Biochemist: The target is a DUF2922 domain-containing protein from Sporolactobacillus, and the binder is an antibody Fv, numbered straight along each chain. The structures here are computed, and so is every gain or loss in binding; nothing was measured.
Target sequence: MKRLNLVFLNQQGKSVTLTLNDPVEPADPAAIKAAMAEIVTQNVFISTGGELTQAKSARISENITTPISIA
Starting design: VH: QVQLVESGGGLVKPGGSLRLSCAASGFKISILTINWVRQAPGKGLEWVGRIYFMSPSGTTDHAAPVKGRFAISRDDSENTLYLQMNSLKTEDTAVYYCTTLWILDDDPHYKLKDVWGQGTMVTVSS VL: DIQMTQSPSSLSASVGDRVTITCRAGQSVDDDLNWYQQKPGKAPKLLIYAADKLQSGVPSRFSGSGSGTDFTLTISSLQREDFATYYCQQYERRLSFGGGTKVEIK

Predicted starting complex, target first:
Amino acid sequence: MKRLNLVFLNQQGKSVTLTLNDPVEPADPAAIKAAMAEIVTQNVFISTGGELTQAKSARISENITTPISIA
Amino acid sequence: QVQLVESGGGLVKPGGSLRLSCAASGFKISILTINWVRQAPGKGLEWVGRIYFMSPSGTTDHAAPVKGRFAISRDDSENTLYLQMNSLKTEDTAVYYCTTLWILDDDPHYKLKDVWGQGTMVTVSS
Amino acid sequence: DIQMTQSPSSLSASVGDRVTITCRAGQSVDDDLNWYQQKPGKAPKLLIYAADKLQSGVPSRFSGSGSGTDFTLTISSLQREDFATYYCQQYERRLSFGGGTKVEIK
């Protein structure tokens, strides 16, 4: 399963990640950059360390689990 | 305060069309992925489709029963999401909700925001 | 799509009872699972997210457990206001809901 991770800095300078499952692929870097800028401007997300103040990075991550039988 | 309000439901004959609206307030709808979910009378919840956030082309995804018949679009100037329903069938009779869900990973705890509208009723009947 | 099988479909219980509702996913959804409460004529209300995390404002008598494919919602001491229908919902890939569990007064 793939996740889009949008990393921001908050008012305390700490990283905060907004996560969306099942992202659109391939990623559109310009659209993601614009989305993150708008998220900061709209200020609708509240973190423990205050408002989101700037976009830091974005990535798609994927966890792969391979079960190992011990029966 | 973040709100979603659906409208445009009504009575329509099989084979007909109807357009539902989902008006957002307290935020721009373009910054969130928004889902349509429906519930037939006396039945459970069923995912219908979604429009992805900040997609200029309006990238969408639909459940199999409605694929090719329903289309989701967004009007950023009106801050409104639409569900265009074509070739309606009696099994499309339901209350339709728009909803959004996101997770903010805030060390050490996750925070989640869950917003639902109140729904709009669509009846497809002869 | 990931099929969600919820059981029981209905149950009768008294105030003070411990209630357990289960949900099984057709494939692993990790911990990407929500529980909702819905009363007649209302939109669903989120109770539990990420399988076991209590949403803000939800009473501590509600708890969730499980991961992967098997999940449980527990109400430790049922209250009068808890008579409702409960749904599980996965968000690992698209969205899908369990069939619901109606909790009725015995």
How does that starting design sit?

Structural biologist: The heavy-chain does most of the work. Its third loop runs beside a target strand, where I103 and D105 pair backbone to backbone with the target's T19 and T17. Next to them, W102 packs on L18 and F45, and L104 on V16 and L18. The second loop reaches the target's helix through F53 and M54, and the D22–V24 loop through R50, Y52 and T59. In the first loop, K28 forms a salt bridge with the target's E38, and I31 packs nearby. The light-chain covers one edge: D32 pairs with the target's R3, and E92 lies against M1.

Biochemist: Take heavy-chain Y52->H first. What is that tyrosine doing?

Structural biologist: Y52 packs on the target's P23 and V24, and its side chain hydrogen-bonds to the backbone of D22. With histidine, the design ranks about the same, so the template keeps Y52. H52 still packs on V24 but loses the other two contacts. Small new contacts from heavy-chain D106 and H109 to T17 and S47 may offset that.

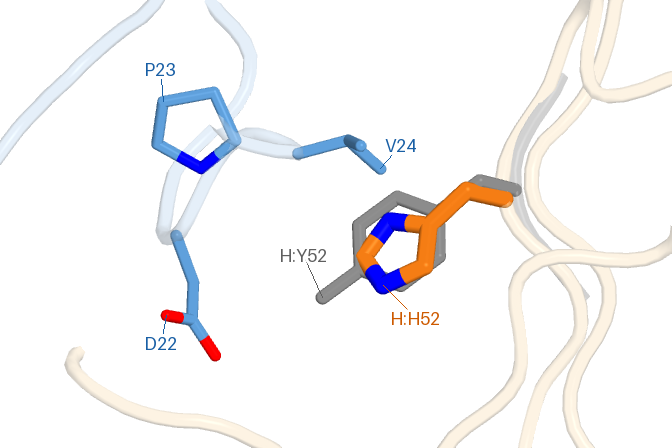
Close-up of heavy-chain Y52->H, with the old side chain in gray, the new one in orange and the target's D22, P23 and V24 in blue. Each close-up shows one of several predicted models, with close polar atoms joined by dashes; the text follows the consensus of the predictions, so the two can differ.

Biochemist: Next, two changes together: heavy-chain K28->D and light-chain R94->S.

Structural biologist: K28 packs on the target's E38 and Q42 and forms the salt bridge with E38. R94 hydrogen-bonds to D22 through its backbone. The pair ranks worse than the template. Neither new residue is placed reliably in the model, so new contacts can't be read. An aspartate facing E38 sets like charge against like, which probably hurts, but the two changes can't be separated.

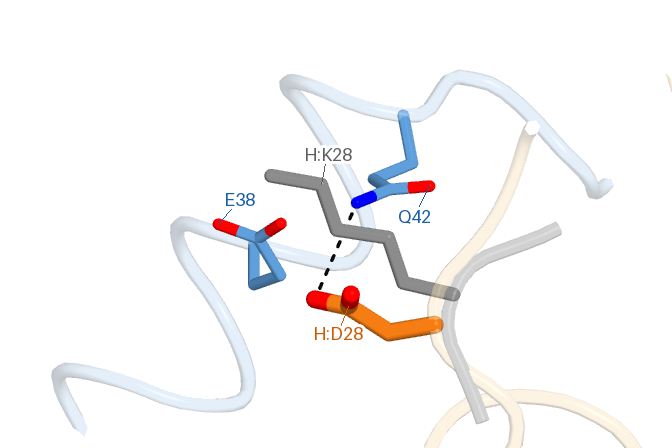
Close-up of heavy-chain K28->D, with the target's E38 and Q42.

Biochemist: And heavy-chain W102->G with light-chain Y91->G?

Structural biologist: W102 covers the target's L18 and F45, while Y91 hydrogen-bonds to N21 through its backbone. This design also ranks worse. Neither glycine keeps a stable contact, and the whole binder shifts on the target. Heavy-chain R50 and Y52 both lose their bonds to D22. Removing two large aromatic side chains probably leaves too little to hold the original pose, though the model doesn't show which loss matters more.

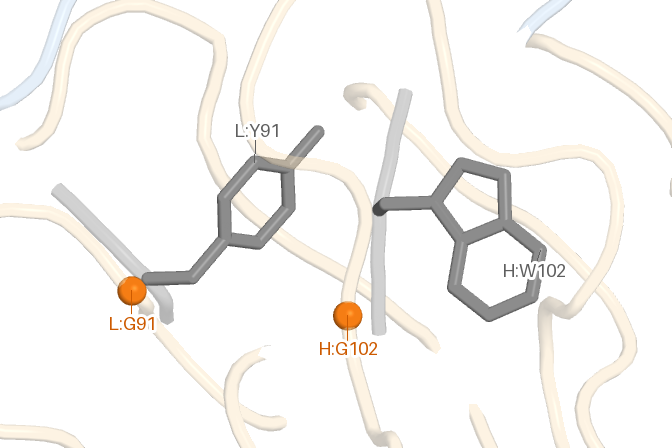
Close-up of heavy-chain W102->G and light-chain Y91->G, with the old binder laid onto the new pose and no target residue close enough to be drawn.

Biochemist: Now a single light-chain change, E92->A. The glutamate packs on the target's M1.

Structural biologist: This one ranks better and becomes the template. A92 still packs on M1, although the neighbouring R94 loses its backbone hydrogen bond to D22. The likely reason is that a small, uncharged side chain suits a greasy methionine better than an acid with no partner there.

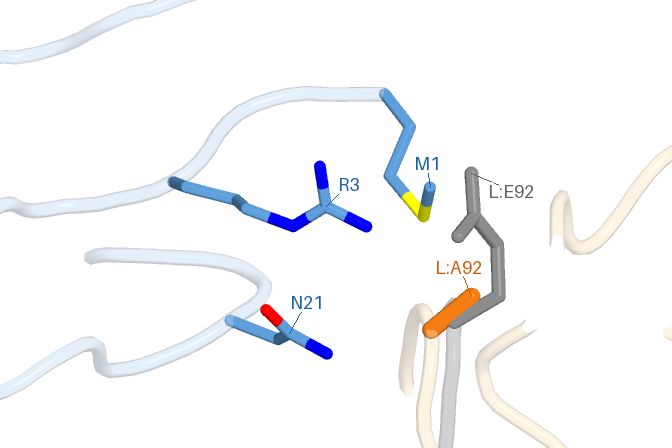
Close-up of light-chain E92->A, with the target's M1, R3 and N21.

Biochemist: With A92 in place, consider heavy-chain M54->I and W102->L together.

Structural biologist: In this template M54 packs on A31 and I32 of the target's helix, and W102 on L18 and F45. The double change ranks worse. Yet I54 reaches L4, L6, I32 and A35, and L102 still touches both of the tryptophan's partners. Elsewhere, K28 no longer packs on E38. Leucine offers less surface than tryptophan, which may count, but the contacts alone don't settle it.

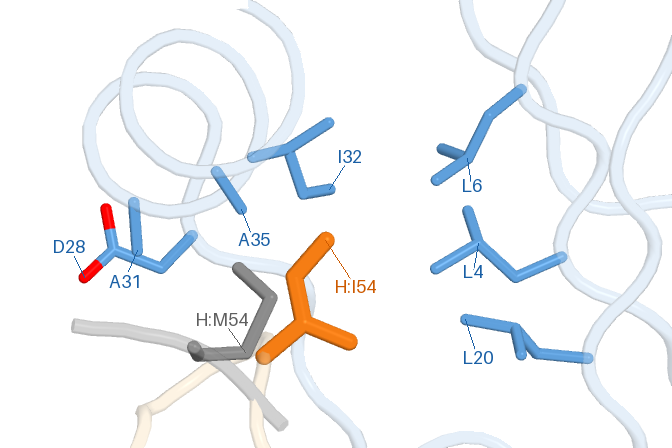
Close-up of heavy-chain M54->I, with the target's L4, L6, L20, D28, A31, I32 and A35.

Biochemist: What about light-chain R93->E? The arginine seems to be at the margin.

Structural biologist: It is; R93 only grazes the target's D22. Even so, the design with glutamate ranks worse. E93 sits just as lightly against D22, and R94 regains its backbone bond there, but light-chain D30 loses a salt bridge with R3. Placing a negative charge near D22 is the probable problem.

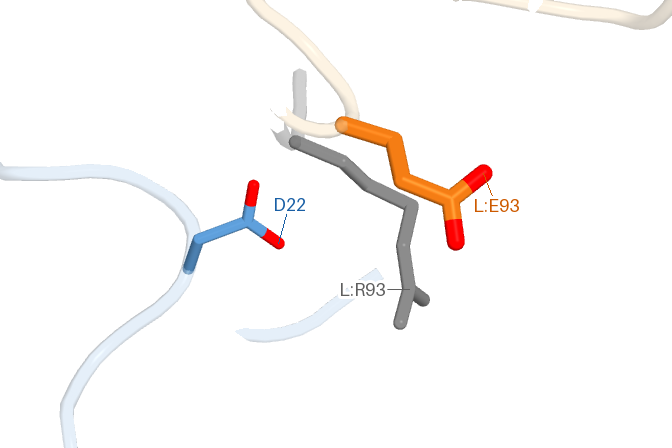
Close-up of light-chain R93->E, with the target's D22.

Biochemist: Back to the heavy-chain tryptophan, this time alone: W102->D.

Structural biologist: W102 is still the residue covering L18 and F45. With aspartate the design ranks far worse than the template. D102 only brushes T19 and L20, I103 loses its backbone pairing with T19, and L104 comes away from V16 and L18. A short, charged side chain is likely a poor substitute for a large aromatic one on this greasy patch.

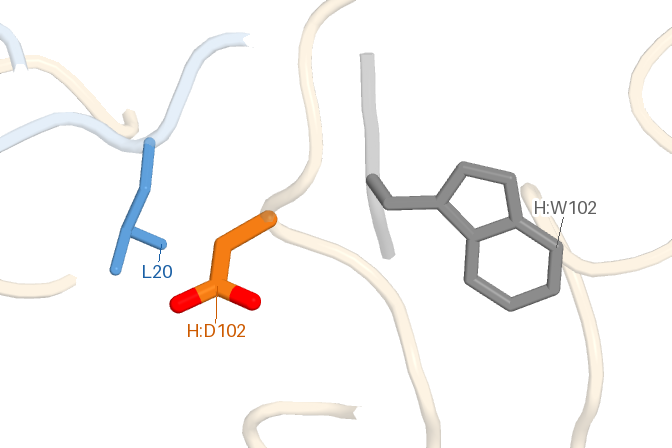
Close-up of heavy-chain W102->D, with the old binder laid onto the new pose and the target's L20.

Biochemist: Then heavy-chain K28->N, paired with light-chain R94->Y.

Structural biologist: K28 holds E38 by charge and packs on Q42; R94 now only skims D22. Together the changes rank worse. N28 keeps a hydrogen bond to E38 and its packing on Q42, and Y94 makes a backbone bond to D22, so the contact list looks respectable. Losing the positive charge opposite E38 may be the cost, but the tyrosine could share the blame.

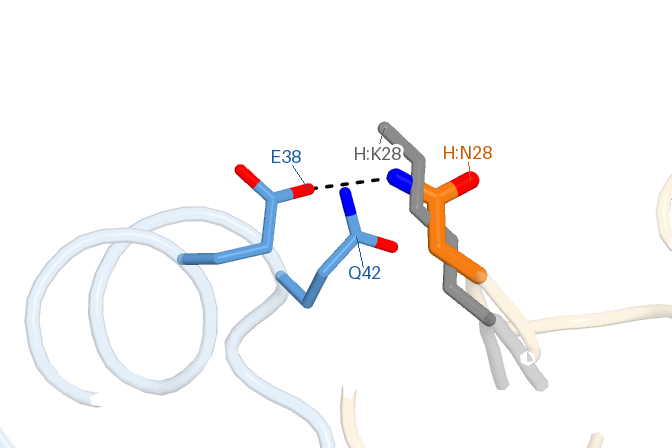
Close-up of heavy-chain K28->N, with the target's E38 and Q42.

Biochemist: Heavy-chain T59->F would put a much bigger side chain against V24, which the threonine already packs on.

Structural biologist: The larger side chain ranks worse. F59 still packs on V24, and heavy-chain D105 even gains a hydrogen bond to T17. Nothing in the contacts explains the drop; the added bulk simply earns no new partner.

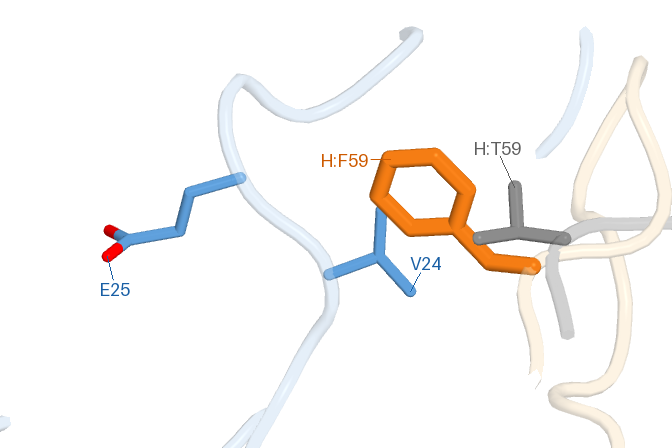
Close-up of heavy-chain T59->F, with the target's V24 and E25.

Biochemist: Next, heavy-chain L104->Y with light-chain R93->K.

Structural biologist: L104 packs on V16 and L18, and R93 grazes D22. The design ranks worse, despite a longer contact list: Y104 keeps both partners and adds F45, I46 and S47, while K93 grazes D22 as before. The contacts don't account for the result, and with two changes neither can be blamed alone.

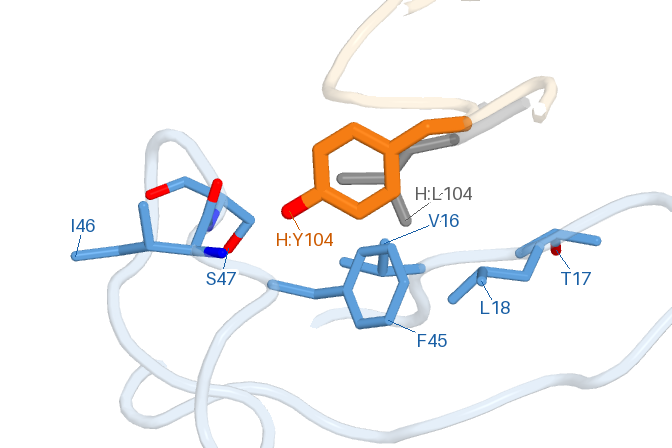
Close-up of heavy-chain L104->Y, with the target's V16, T17, L18, F45, I46 and S47.

Biochemist: Heavy-chain L32->K, in the first loop?

Structural biologist: L32 sits lightly against the target's F45. Lysine there ranks far worse, although K32 touches F45 just as lightly. So the damage doesn't show as a lost contact. A likely reason is that a charged side chain beside a greasy aromatic ring gives up water and gets no partner in return.

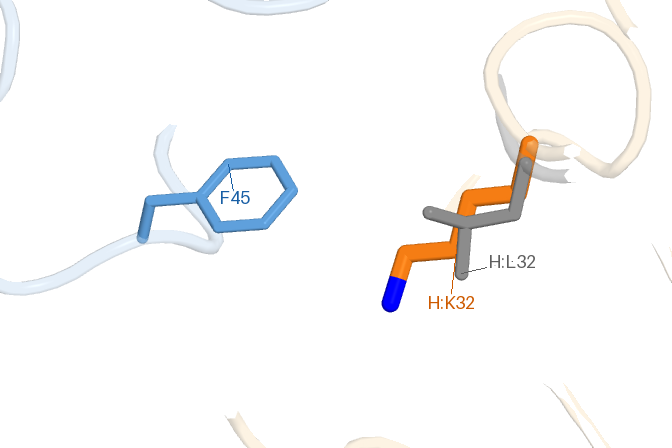
Close-up of heavy-chain L32->K, with the target's F45.

Biochemist: Position 104 again: heavy-chain L104->H, together with light-chain R94->K.

Structural biologist: The leucine's partners are still V16 and L18, and R94 barely reaches D22. This pair ranks worse too. H104 bonds to T19 through its backbone, taking over from I103, and W102 loses both L18 and F45. The third loop has rearranged. A polar histidine probably suits the greasy V16 and L18 less well than leucine, while K94 changes little in the model.

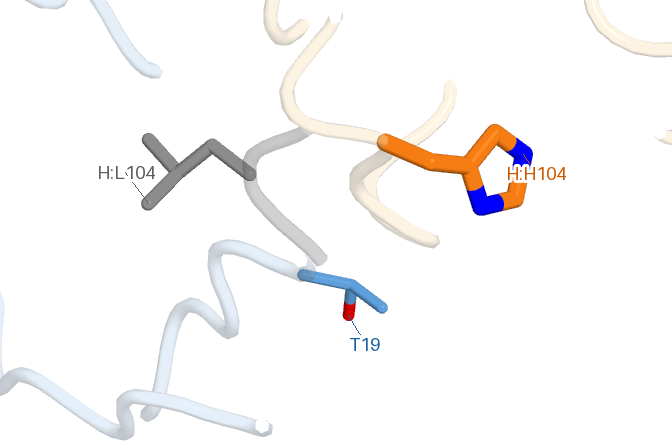
Close-up of heavy-chain L104->H, with the old binder laid onto the new pose and the target's T19.

Biochemist: Heavy-chain I31->N swaps a greasy residue for a polar one. What does I31 touch?

Structural biologist: It packs on E38, I39 and Q42 of the target. Asparagine ranks worse: N31 makes only slight contact with A35, E38 and I39. R94 on the light-chain regains its backbone bond to D22, but D30 loses its salt bridge with R3. A polar side chain likely fills the space beside I39 less well.

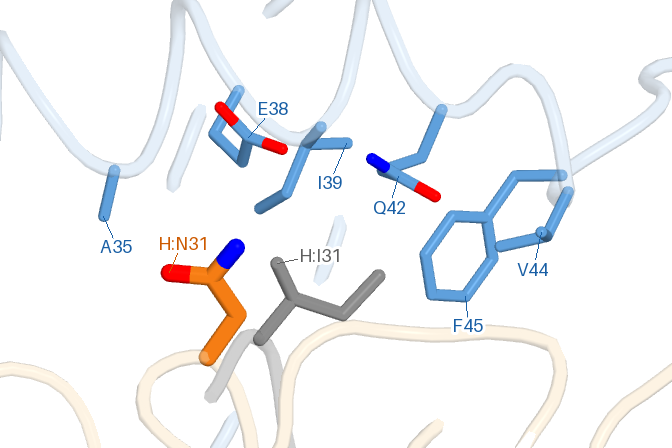
Close-up of heavy-chain I31->N, with the target's A35, E38, I39, Q42, V44 and F45.

Biochemist: And W102->E on the heavy-chain, a longer acid than aspartate?

Structural biologist: The tryptophan's packing on L18 and F45 is again at stake, and glutamate ranks far worse. E102 finds no lasting contact. L104 moves onto F45 but leaves V16, and D105 gives up its backbone pairing with T17. As with aspartate, a charge is probably out of place on this greasy patch, and the extra length doesn't rescue it.

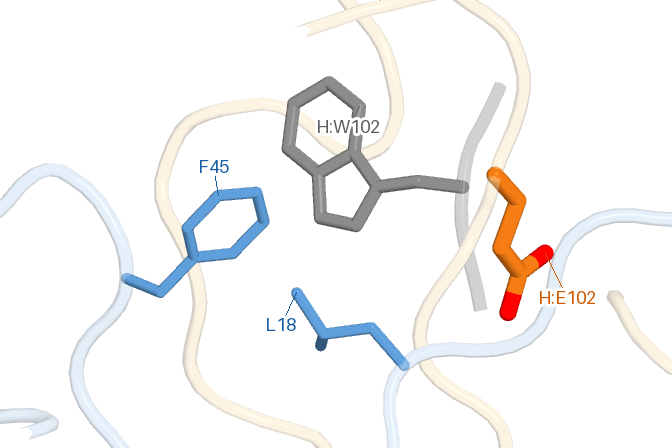
Close-up of heavy-chain W102->E, with the target's L18 and F45.

Biochemist: Heavy-chain F53->P removes an aromatic ring that packs on L4, L6, L20 and A35.

Structural biologist: Yet the design ranks better, and P53 enters the template. The proline barely meets L20 and V24. Around it, I31 now packs on F45, M54 on L6, and light-chain R93 on D22, while K28 loses its salt bridge with E38. These modest gains don't clearly explain the improvement, given how much packing leaves with the ring.

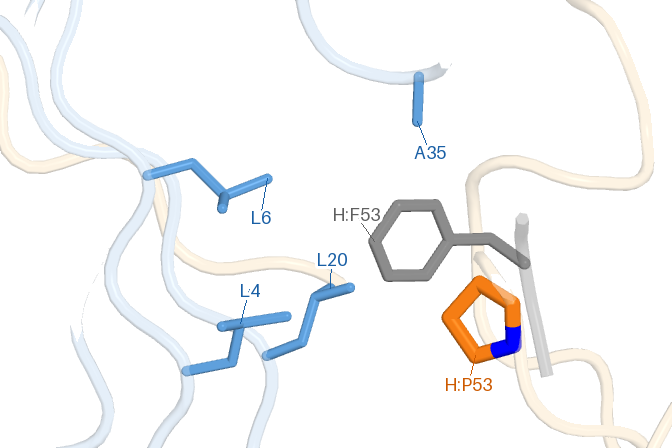
Close-up of heavy-chain F53->P, with the target's L4, L6, L20 and A35.

Biochemist: Starting from P53, what about heavy-chain P56->T?

Structural biologist: P56 lies at the rim, just meeting the target's D28. Threonine ranks about the same, and the template keeps P56. T56 has no steady contact, which fits a position that contributes little to begin with.

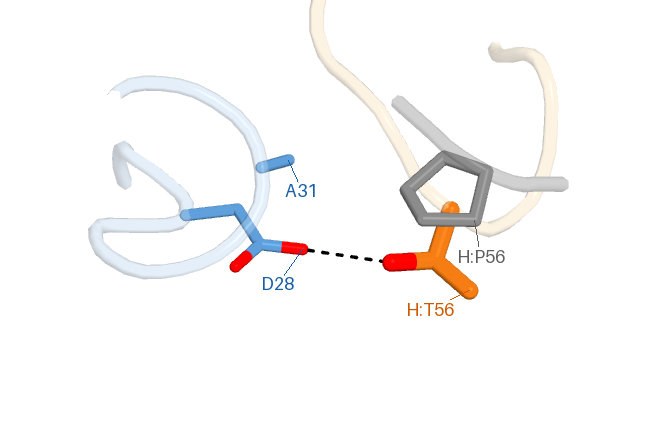
Close-up of heavy-chain P56->T, with the target's D28 and A31.

Biochemist: Now heavy-chain I31->L and S55->D together.

Structural biologist: I31 packs on A35, E38, I39 and F45, and S55 barely reaches A31. The pair ranks better and becomes the template. L31 keeps the helix contacts and trades F45 for Q42, D55 packs on V24, and K28 recovers its salt bridge with E38. Leucine keeps position 31 greasy, which probably helps it stay seated, but the gain can't be assigned to either change.

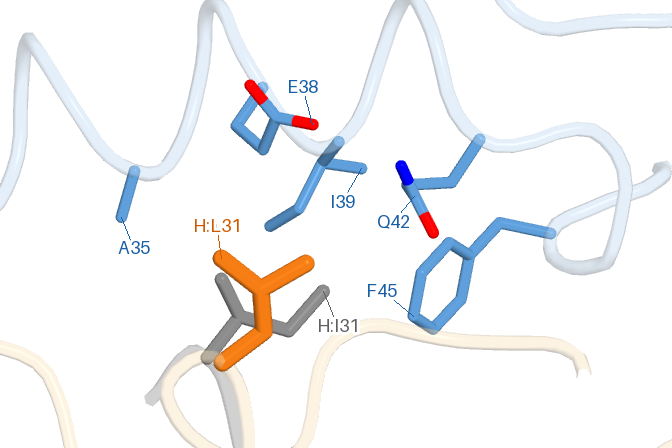
Close-up of heavy-chain I31->L, with the target's A35, E38, I39, Q42 and F45.

Biochemist: Then heavy-chain M54->L with D55->V.

Structural biologist: M54 packs on L6, A31, I32 and A35, and D55 on V24. This pair ranks far worse. L54 keeps only A35, and V55 has no steady contact. K28 also loses a backbone hydrogen bond to Q42. The shorter leucine probably reaches less of the helix, but how the harm divides between the two changes is unknown.

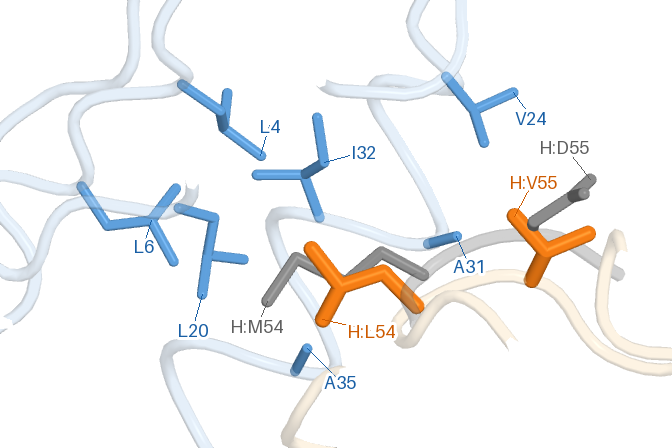
Close-up of heavy-chain M54->L and D55->V, with the target's L4, L6, L20, V24, A31, I32 and A35.

Biochemist: Which design stands at the end?

Structural biologist: The one with light-chain E92->A and heavy-chain F53->P, I31->L and S55->D. It ranks far better than the starting design, and its interface is modelled with confidence.
Final design: VH: QVQLVESGGGLVKPGGSLRLSCAASGFKISLLTINWVRQAPGKGLEWVGRIYPMDPSGTTDHAAPVKGRFAISRDDSENTLYLQMNSLKTEDTAVYYCTTLWILDDDPHYKLKDVWGQGTMVTVSS VL: DIQMTQSPSSLSASVGDRVTITCRAGQSVDDDLNWYQQKPGKAPKLLIYAADKLQSGVPSRFSGSGSGTDFTLTISSLQREDFATYYCQQYARRLSFGGGTKVEIK

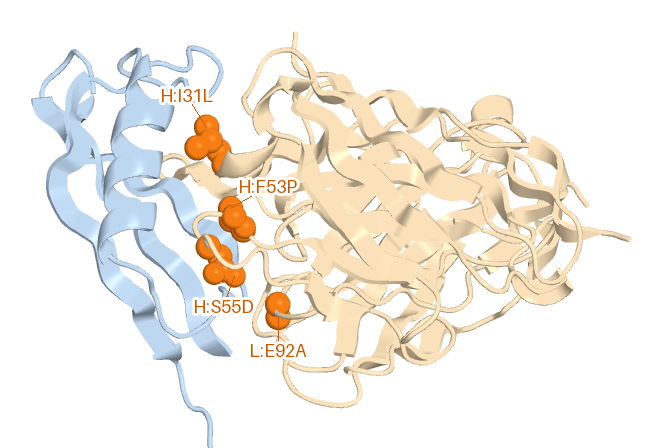
The whole final complex, with the target in pale blue, the binder in pale orange and the side chains that differ from the start as orange spheres.

Biochemist: So what does this target want from a binder?

Structural biologist: The predictions favor a greasy centre with charges placed around it. Heavy-chain 102 calls for a large aromatic side chain over L18 and F45: either acid alone ranks far worse, and glycine and leucine also fall short, though in paired changes. Position 32 should stay greasy and uncharged beside F45. Position 31 wants a greasy side chain against the helix; asparagine ranks worse, while leucine is accepted in a winning pair. Leucine at 104 and methionine at 54 look worth keeping, but every test of them came with a second change.

Biochemist: And the charged and outer positions?

Structural biologist: A positive residue at heavy-chain 28 suits E38, again judged only from paired changes. On the light-chain, avoid an acid at 93, near D22, and prefer a small neutral residue at 92, against M1. D32 pairs with R3 throughout the reasoning here but was never varied, so its worth is untested. Heavy-chain 52 and 56 tolerate the one swap each was given, and 59 gains nothing from bulk.

Biochemist: Any general caution?

Structural biologist: Don't judge by contact count. Proline at 53 ranks better with less packing, and tyrosine at 104 came with more contacts in a design that ranks worse. The predictions favor matching greasy with greasy and opposite charges with each other, and keeping the third heavy-chain loop paired with T17 and T19.